# Fitting a minibinder to a dephospho-CoA kinase

How can a small protein grip a surface that mixes acidic side chains, exposed backbone and a few nonpolar groups? Charges need partners, and polar atoms stripped of water need new hydrogen bonds. That is the problem posed by this helix-and-loop site on the GTP-dependent dephospho-CoA kinase of a Nitrososphaerota archaeon.

Target sequence: MPLKEYRLPSSLRERLAKPIGKLFRDEETKGRAFRSELEKASFVITVGDRVTERIAELGRIPEVQVVDGRERRVERRMPDVHYSRLIRVLNPAGTITNEALDGIAQAVKERDGSVRVVVEGEEDLLVIAAVAAAPIGSNIYYGQPLVGVVLVRVDRAAKRRNREILKEMGVPESG

Starting binder, 74 residues: DLEDVVREELKKIGVEVIEVVEKPSPSKRWAYFKIKFKDGKTSRLYLKKDENGRPKKISFNEKGKLKPHPIKLQ

In silico complex, binder last:
């Protein structure tokens, strides 16, 4: 399958610099509201290494965990968090690829354990792919650097906003 | 044996199981189990270890909610 790269427009980059869900500052992630949201979640996706570790420390192994797969001689280690299956995807900086969209969709459909999606490139934009794939009622967590964790509750409004983002990026509608 | 730890902790909190099966995990700090309750329903159960490999807590789905349970020193 040929790799398709959908690039993030500058105007959209500015909009996505703001949290696209509820921001919990680092201290708030220790509180009852954050824990309650996590406990109620029927399906959890994490996007980012630190947020994957944080959610796991609270006792939740995400059904899908999207993590940085870059390994180098002076390398950051991937989260020491359980996963049952591993999928690797290519996703260059500033893009969402068809491979990442398909890989995350495949991960969401898995029925056994936790799926780790290992990203060669950058995973930051893949919260958009996660919202596209996630069942309604899912909780998606991603990190806001130096601030905390953003929770995206996947409801109909979130799906609609996400479809508009993908359309602005030139991603074909699949139906 | 980690399966024995899981069974003992479930017994302490009054959860009856007919099957506990450890599944592979690449994690050093986490172990993964499939459990079958007495009513035949199944759940995923995760056990977290400390840096010395000692069990610290279990987490499993209880009536649609994932609840952590610390393992108390005896």
């Amino acid at each position: 399958m040929p790799l398709k790269e959908y690039r993030l427009p500058s105007s959209l980059r500015e909009r996505l610099a703001k949290p696209i869900g509820k921001l919990f500052r680092d201290e708030e992630t220790k509180g009852r509201a954050f824990r309650s949201e996590l406990e109620k979640a029927s399906f959890v996706i994490t996007v980012g290494d630190r947020v994957t570790e944080r959610i796991a420390e609270l006792g939740r192994i995400p059904e899908v965990q999207v993590v940085d797969g870059r390994e180098r001689r002076v390398e950051r280690r991937m989260p020491d968090v359980h996963y049952s299956r591993l999928i690797r995807v290519l996703n260059p900086a500033g893009t969402i690829t068809n491979e990442a969209l398909d890989g995350i969709a495949q991960a969401v459909k898995e029925r056994d354990g936790s799926v780790r999606v290992v990203v060669e490139g950058e995973e930051d934009l893949l919260v958009i792919a996660a919202v596209a794939a996630a069942p309604i009622g899912s909780n998606i967590y991603y990190g806001q650097p130096l601030v905390g964790v953003v929770l995206v509750r996947v409801d109909r409004a979130a799906k609609r906003r996400n479809r508009e983002i993908l359309k602005e990026m030139g991603v074909p509608e699949s139906g | 044996d980690l399966e024995d730890v899981v069974r003992e902790e479930l017994k302490k909190i009054g959860v009856e199981v007919i099957e506990v099966v450890e599944k592979p995990s690449p994690s050093k700090r986490w172990a993964y189990f499939k459990i079958k309750f007495k009513d035949g329903k199944t759940s995923r159960l995760y056990l977290k270890k400390d840096e010395n490999g000692r069990p610290k807590k279990i987490s499993f789905n209880e009536k649609g909610k994932l609840k952590p349970h610390p393992i108390k020193l005896q």

Every structure and outcome here is computed, and none has been measured experimentally. Each mutant is made from the best design so far and compared with it. All swaps are in the binder.

## The central strands and neighboring loop

Q: Binder Lys48, on strand 3, forms a salt bridge with target Glu57. What does K48Y do?

A: It is predicted to diminish binding sharply, and no reliable pose emerges. Neutral tyrosine cannot replace the charge pairing, which probably explains the loss.

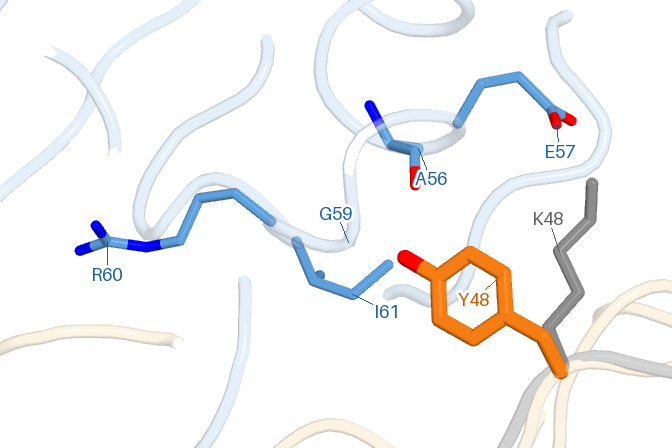
K48Y laid onto the earlier pose near target Glu57, with the old side chain gray, the new one orange and target residues blue. These views use one predicted model apiece and draw its polar contacts as dashes; the description keeps to bonds found in a majority of the models.

Q: Ser25, in a binder loop, hydrogen-bonds to target His82 and rests against it. How does S25W fare?

A: The calculation strongly disfavors it and cannot place the binder with confidence. Tryptophan may be too bulky for a spot suited to a small hydroxyl.

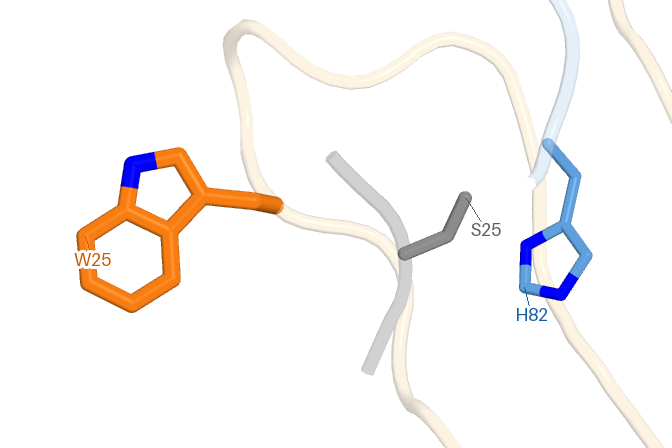
S25W laid onto the earlier pose beside target His82.

Q: Binder Trp30, on strand 2, lies against target Ala56, Ile61, Val81 and His82. What follows from W30I?

A: The mutant scores far below the starting design, with no dependable pose. Isoleucine is nonpolar too, but probably cannot span the patch that the broad indole ring covers.

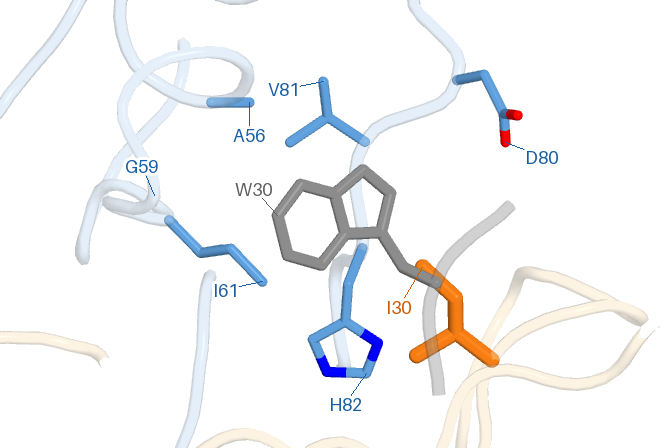
W30I with target Ala56, Ile61, Val81 and His82.

Q: Binder Lys28, in the loop, makes a backbone hydrogen bond to target Asp80 and sits near the like charge of target Arg77. What if K28Y is combined with W30Y, at the tryptophan just discussed?

A: The pair is predicted to be very harmful, and the placement becomes uncertain. A smaller ring at position 30 may cover less surface, but the effects of the swaps cannot be separated.

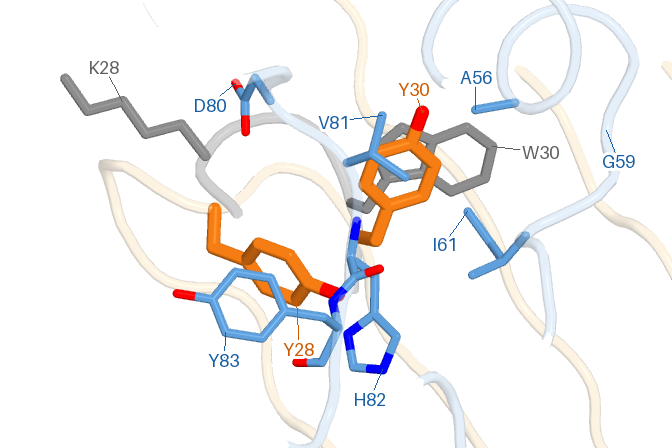
K28Y and W30Y laid onto the earlier pose near target Ile61, Asp80, Val81 and His82.

Q: What about K28N alone, at that same lysine beside target Asp80 and Arg77?

A: It is heavily disfavored and yields no trustworthy pose. The contacts do not explain this, since asparagine removes a possible repulsion and could still make the backbone bond.

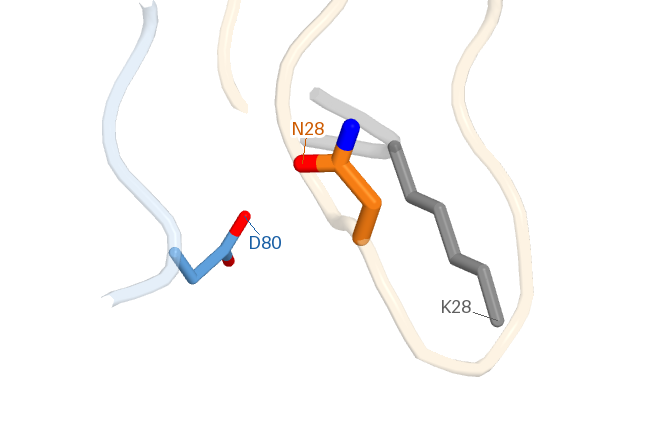
K28N beside target Asp80.

Q: How does S25K fare, at the binder serine bonded to target His82?

A: Predicted binding falls steeply, again without a settled pose. Lysine and tryptophan differ chemically but both dwarf serine, suggesting that this position needs small size, the hydroxyl, or both.

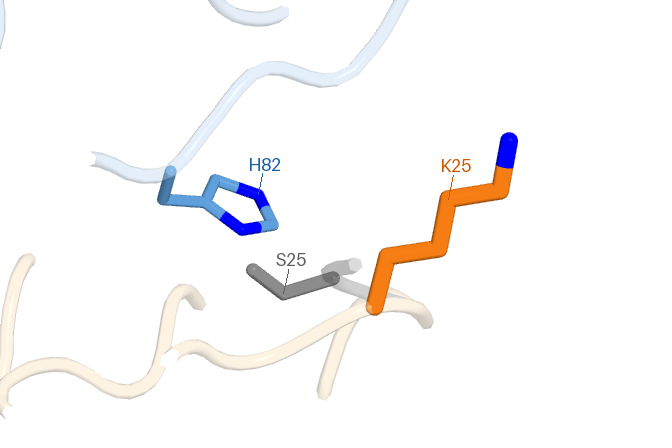
S25K beside target His82.

## Strands along the flanks

Q: Binder Lys57, on strand 4, hydrogen-bonds to the backbone of target Glu57. What does K57G do?

A: It is predicted to be harmless, but brings no clear gain and is not kept. Gly57 has no steady contact. Binder Tyr32 gains a hydrogen bond to the backbone of target Gly113, while binder Arg29 loses its backbone bond to target Asp80. The lysine's bond appears dispensable.

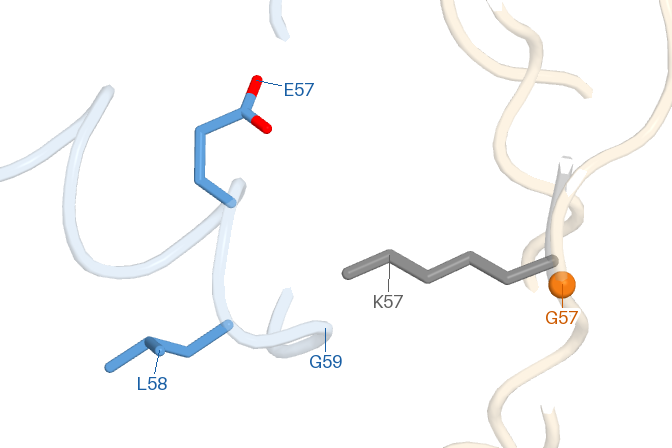
K57G near target Glu57, Leu58 and Gly59.

Q: Binder Tyr32, on strand 2, leans on target His82. What happens with Y32T?

A: This mutant scores far below the starting design and has no convincing pose. Threonine keeps a hydroxyl but probably lacks the reach to meet the histidine.

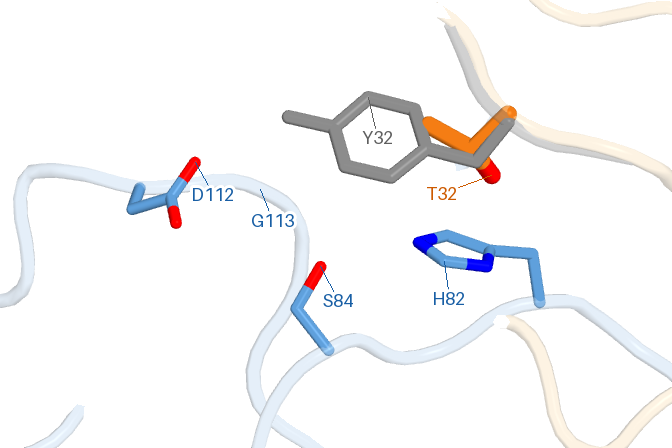
Y32T laid onto the earlier pose near target His82, Asp112 and Gly113.

Q: And Y32H, at the same contact with target His82?

A: It too is predicted to diminish binding greatly, leaving the pose unresolved. An aromatic ring alone seems insufficient, so tyrosine's length or larger nonpolar face may matter.

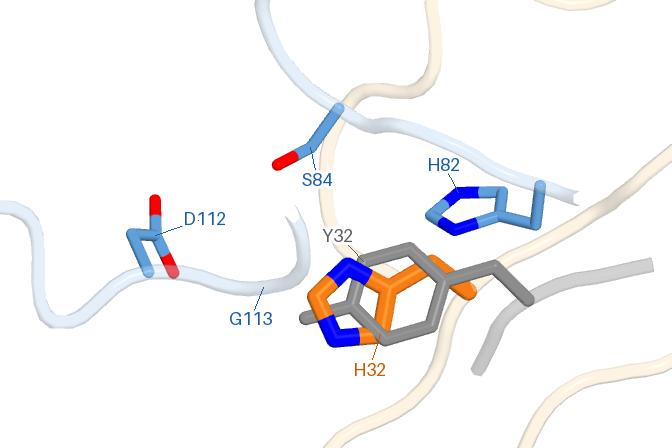
Y32H near target His82, Asp112 and Gly113.

Q: On binder strand 4, Lys57 bonds to the target's Glu57 backbone, while Asn61 has no steady contact. What do K57M and N61M do together?

A: They are predicted to boost binding greatly, and both are carried forward. Met57 settles against target Gly59, binder Lys48 gains a hydrogen bond to the target's Glu57 backbone, and Met61 makes no lasting contact. Glycine leaves backbone exposed, which may suit a flexible nonpolar chain, but neither swap can be credited alone.

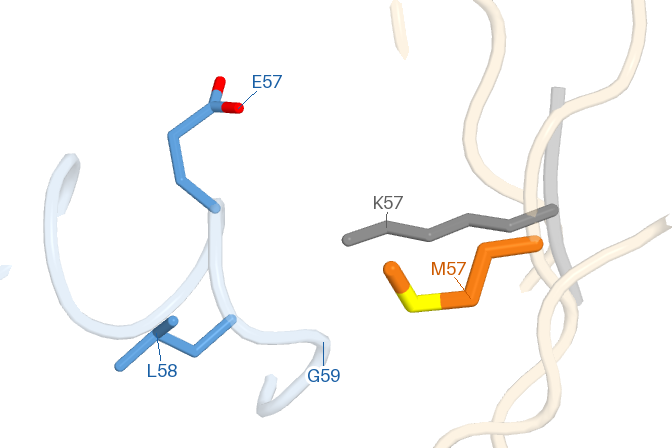
K57M near target Glu57, Leu58 and Gly59.

## Around the histidine

Q: Pro24, in the binder loop, only grazes target His82. What is the effect of P24S?

A: The calculation strongly disfavors it and finds no secure placement. So faint a contact hardly explains that. Proline's rigidity may instead shape the loop that carries Ser25.

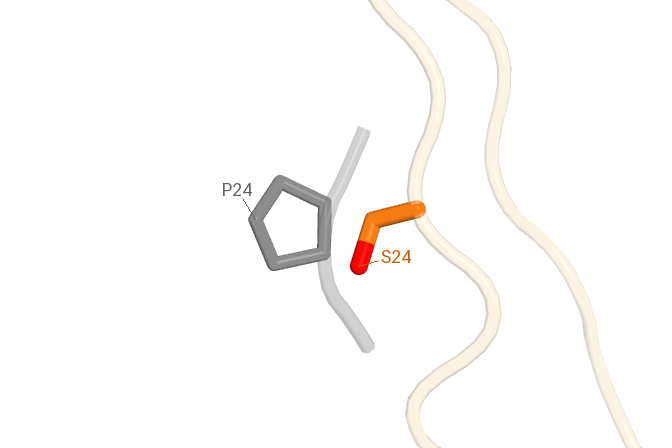
P24S laid onto the earlier pose, with no target residue close enough to draw.

Q: Binder Tyr46, on strand 3, presses against target Ile61 and His82. How does Y46M fare?

A: It scores far below the best design so far. Met46 touches only His82, and the pose shifts. Binder Arg29 gains a salt bridge to target Asp80, and binder Arg44 bonds to the target's Asp112 backbone but loses target Glu63. Binder Trp30 leaves target Ala56, and Lys48 loses its new backbone bond. Tyrosine's flat ring may hold the surrounding contacts in register.

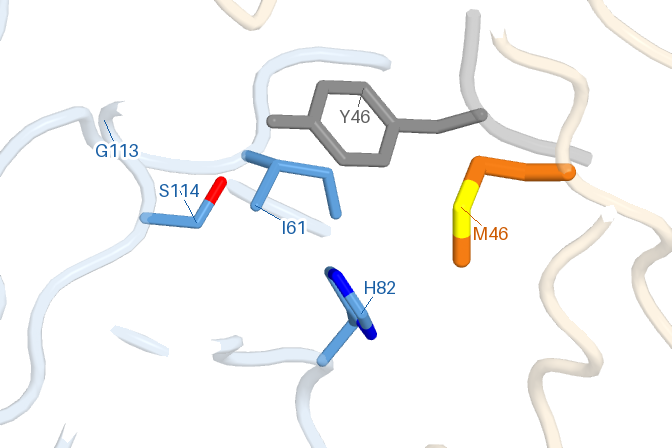
Y46M near target Ile61, His82 and Gly113.

## The edge strand and the center

Q: Binder Pro68, on strand 5, brushes target Glu39, Leu58 and Gly59. What does P68F do?

A: Predicted binding is essentially unchanged, and the swap is not kept. Phe68 only skims Glu39 and Leu58. Binder Leu66 gains packing against Glu39, while Lys48 loses its bond to the target's Glu57 backbone. The large ring apparently finds little to grip.

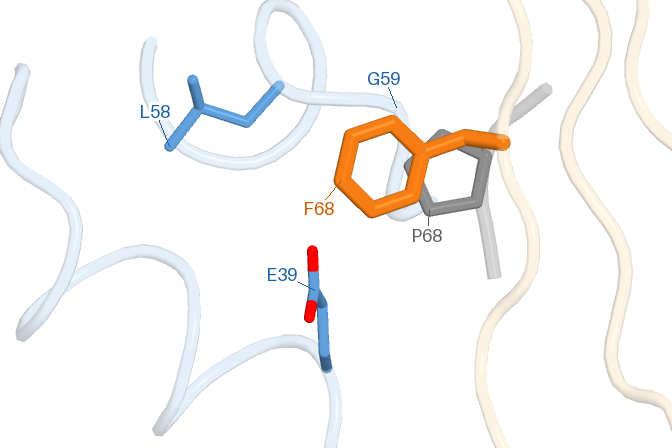
P68F near target Glu39, Leu58 and Gly59.

Q: Binder Lys65, also on strand 5, lies against target Lys40. What follows from K65R?

A: It is predicted to be helpful and joins the best design so far. Arg65 forms a salt bridge with target Glu39, and binder Leu66 packs against that glutamate, although Lys48 loses its backbone bond. Arginine's longer reach and broad charged tip may suit the acid.

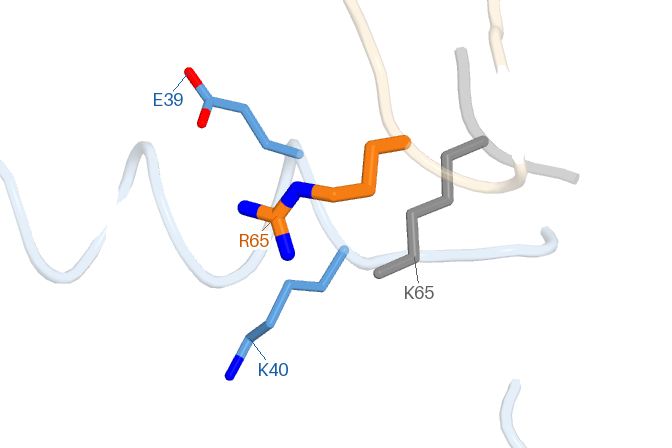
K65R beside target Glu39 and Lys40.

Q: With Arg65 in place, what does Y46M do at the contact with target Ile61 and His82?

A: Once more it is predicted to be very harmful. This time Met46 keeps only Ile61. Binder Arg29 pairs with target Glu57, but binder Trp30 loses target Val81 and His82, and binder Tyr32 loses a hydrogen bond to target Asp112. Methionine seems unable to serve both of tyrosine's partners.

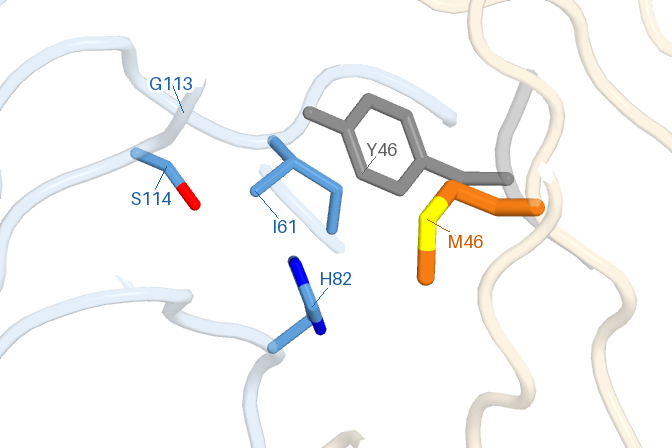
Y46M in the Arg65 design, near target Ile61, His82 and Gly113.

Q: What about Y46I, at that same tyrosine?

A: A large drop in binding is predicted. Ile46 touches both target Ile61 and His82, and binder Met61 reaches target Ile61, but the pose moves. Binder Arg44 loses target Glu63 and Gly113, Tyr32 loses target Asp112, and binder Lys28 approaches the like charge of target Arg77. Touching the same partners seems insufficient without tyrosine's shape.

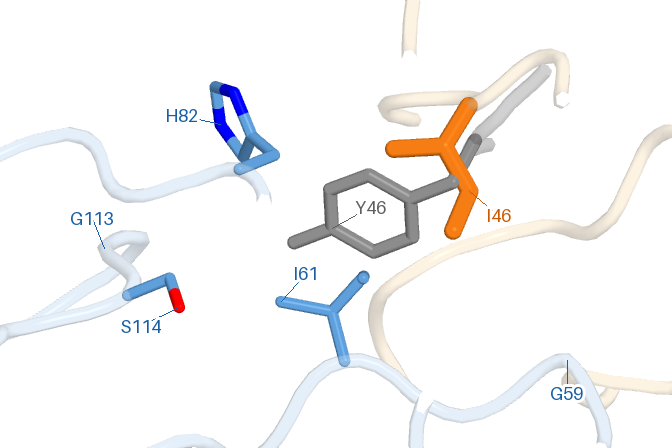
Y46I near target Gly59, Ile61, His82 and Gly113.

Q: Binder Pro68 now only brushes target Leu58. How does P68V fare?

A: The calculation favors it, and it is kept. Val68 lightly touches target Leu58 and Gly59, which does little to explain the gain. Valine's preference for strands may steady this part of the binder.

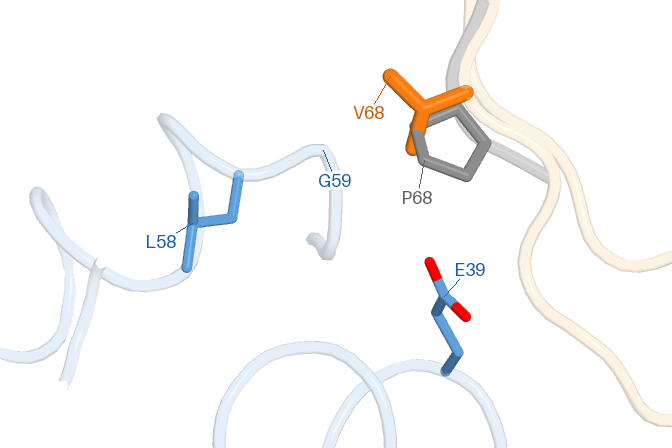
P68V near target Glu39, Leu58 and Gly59.

## What the target wants

The best design overall carries K57M, N61M, K65R and P68V. It scores far above the start, with a confidently modelled interface.

Final binder: DLEDVVREELKKIGVEVIEVVEKPSPSKRWAYFKIKFKDGKTSRLYLKKDENGRPKMISFMEKGRLKVHPIKLQ

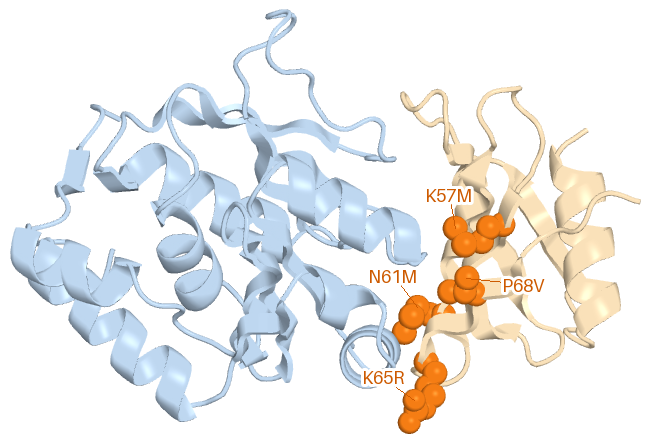
The final complex, with the target pale blue, the binder pale orange and the side chains that differ from the start as orange spheres.

The predictions favor an aromatic center: binder Trp30 on target Ala56, Ile61 and Val81, Tyr46 on Ile61 and His82, and Tyr32 on His82. They also favor keeping the binder's loop intact, with rigid Pro24, small Ser25 bonded to target His82, and Ser27, Lys28 and Arg29 bonded to target Asp80.

Around that center, positive side chains meet the target's acids in the model: binder Lys48 with Glu57, Arg44 with Glu63 and Lys34 with Asp112, though only Lys48 was varied. Along the edge, the predictions favor methionines at binder positions 57 and 61, tested only together, valine at 68 and arginine at 65. In the final model Arg65 rests on target Lys40 without its Glu39 salt bridge, so that pairing is uncertain, while binder Leu66 holds Glu39 through packing and a backbone hydrogen bond.

The changes to avoid, by these predictions, are shrinking the central aromatics, enlarging Ser25, and replacing Pro24, Lys28 or Lys48.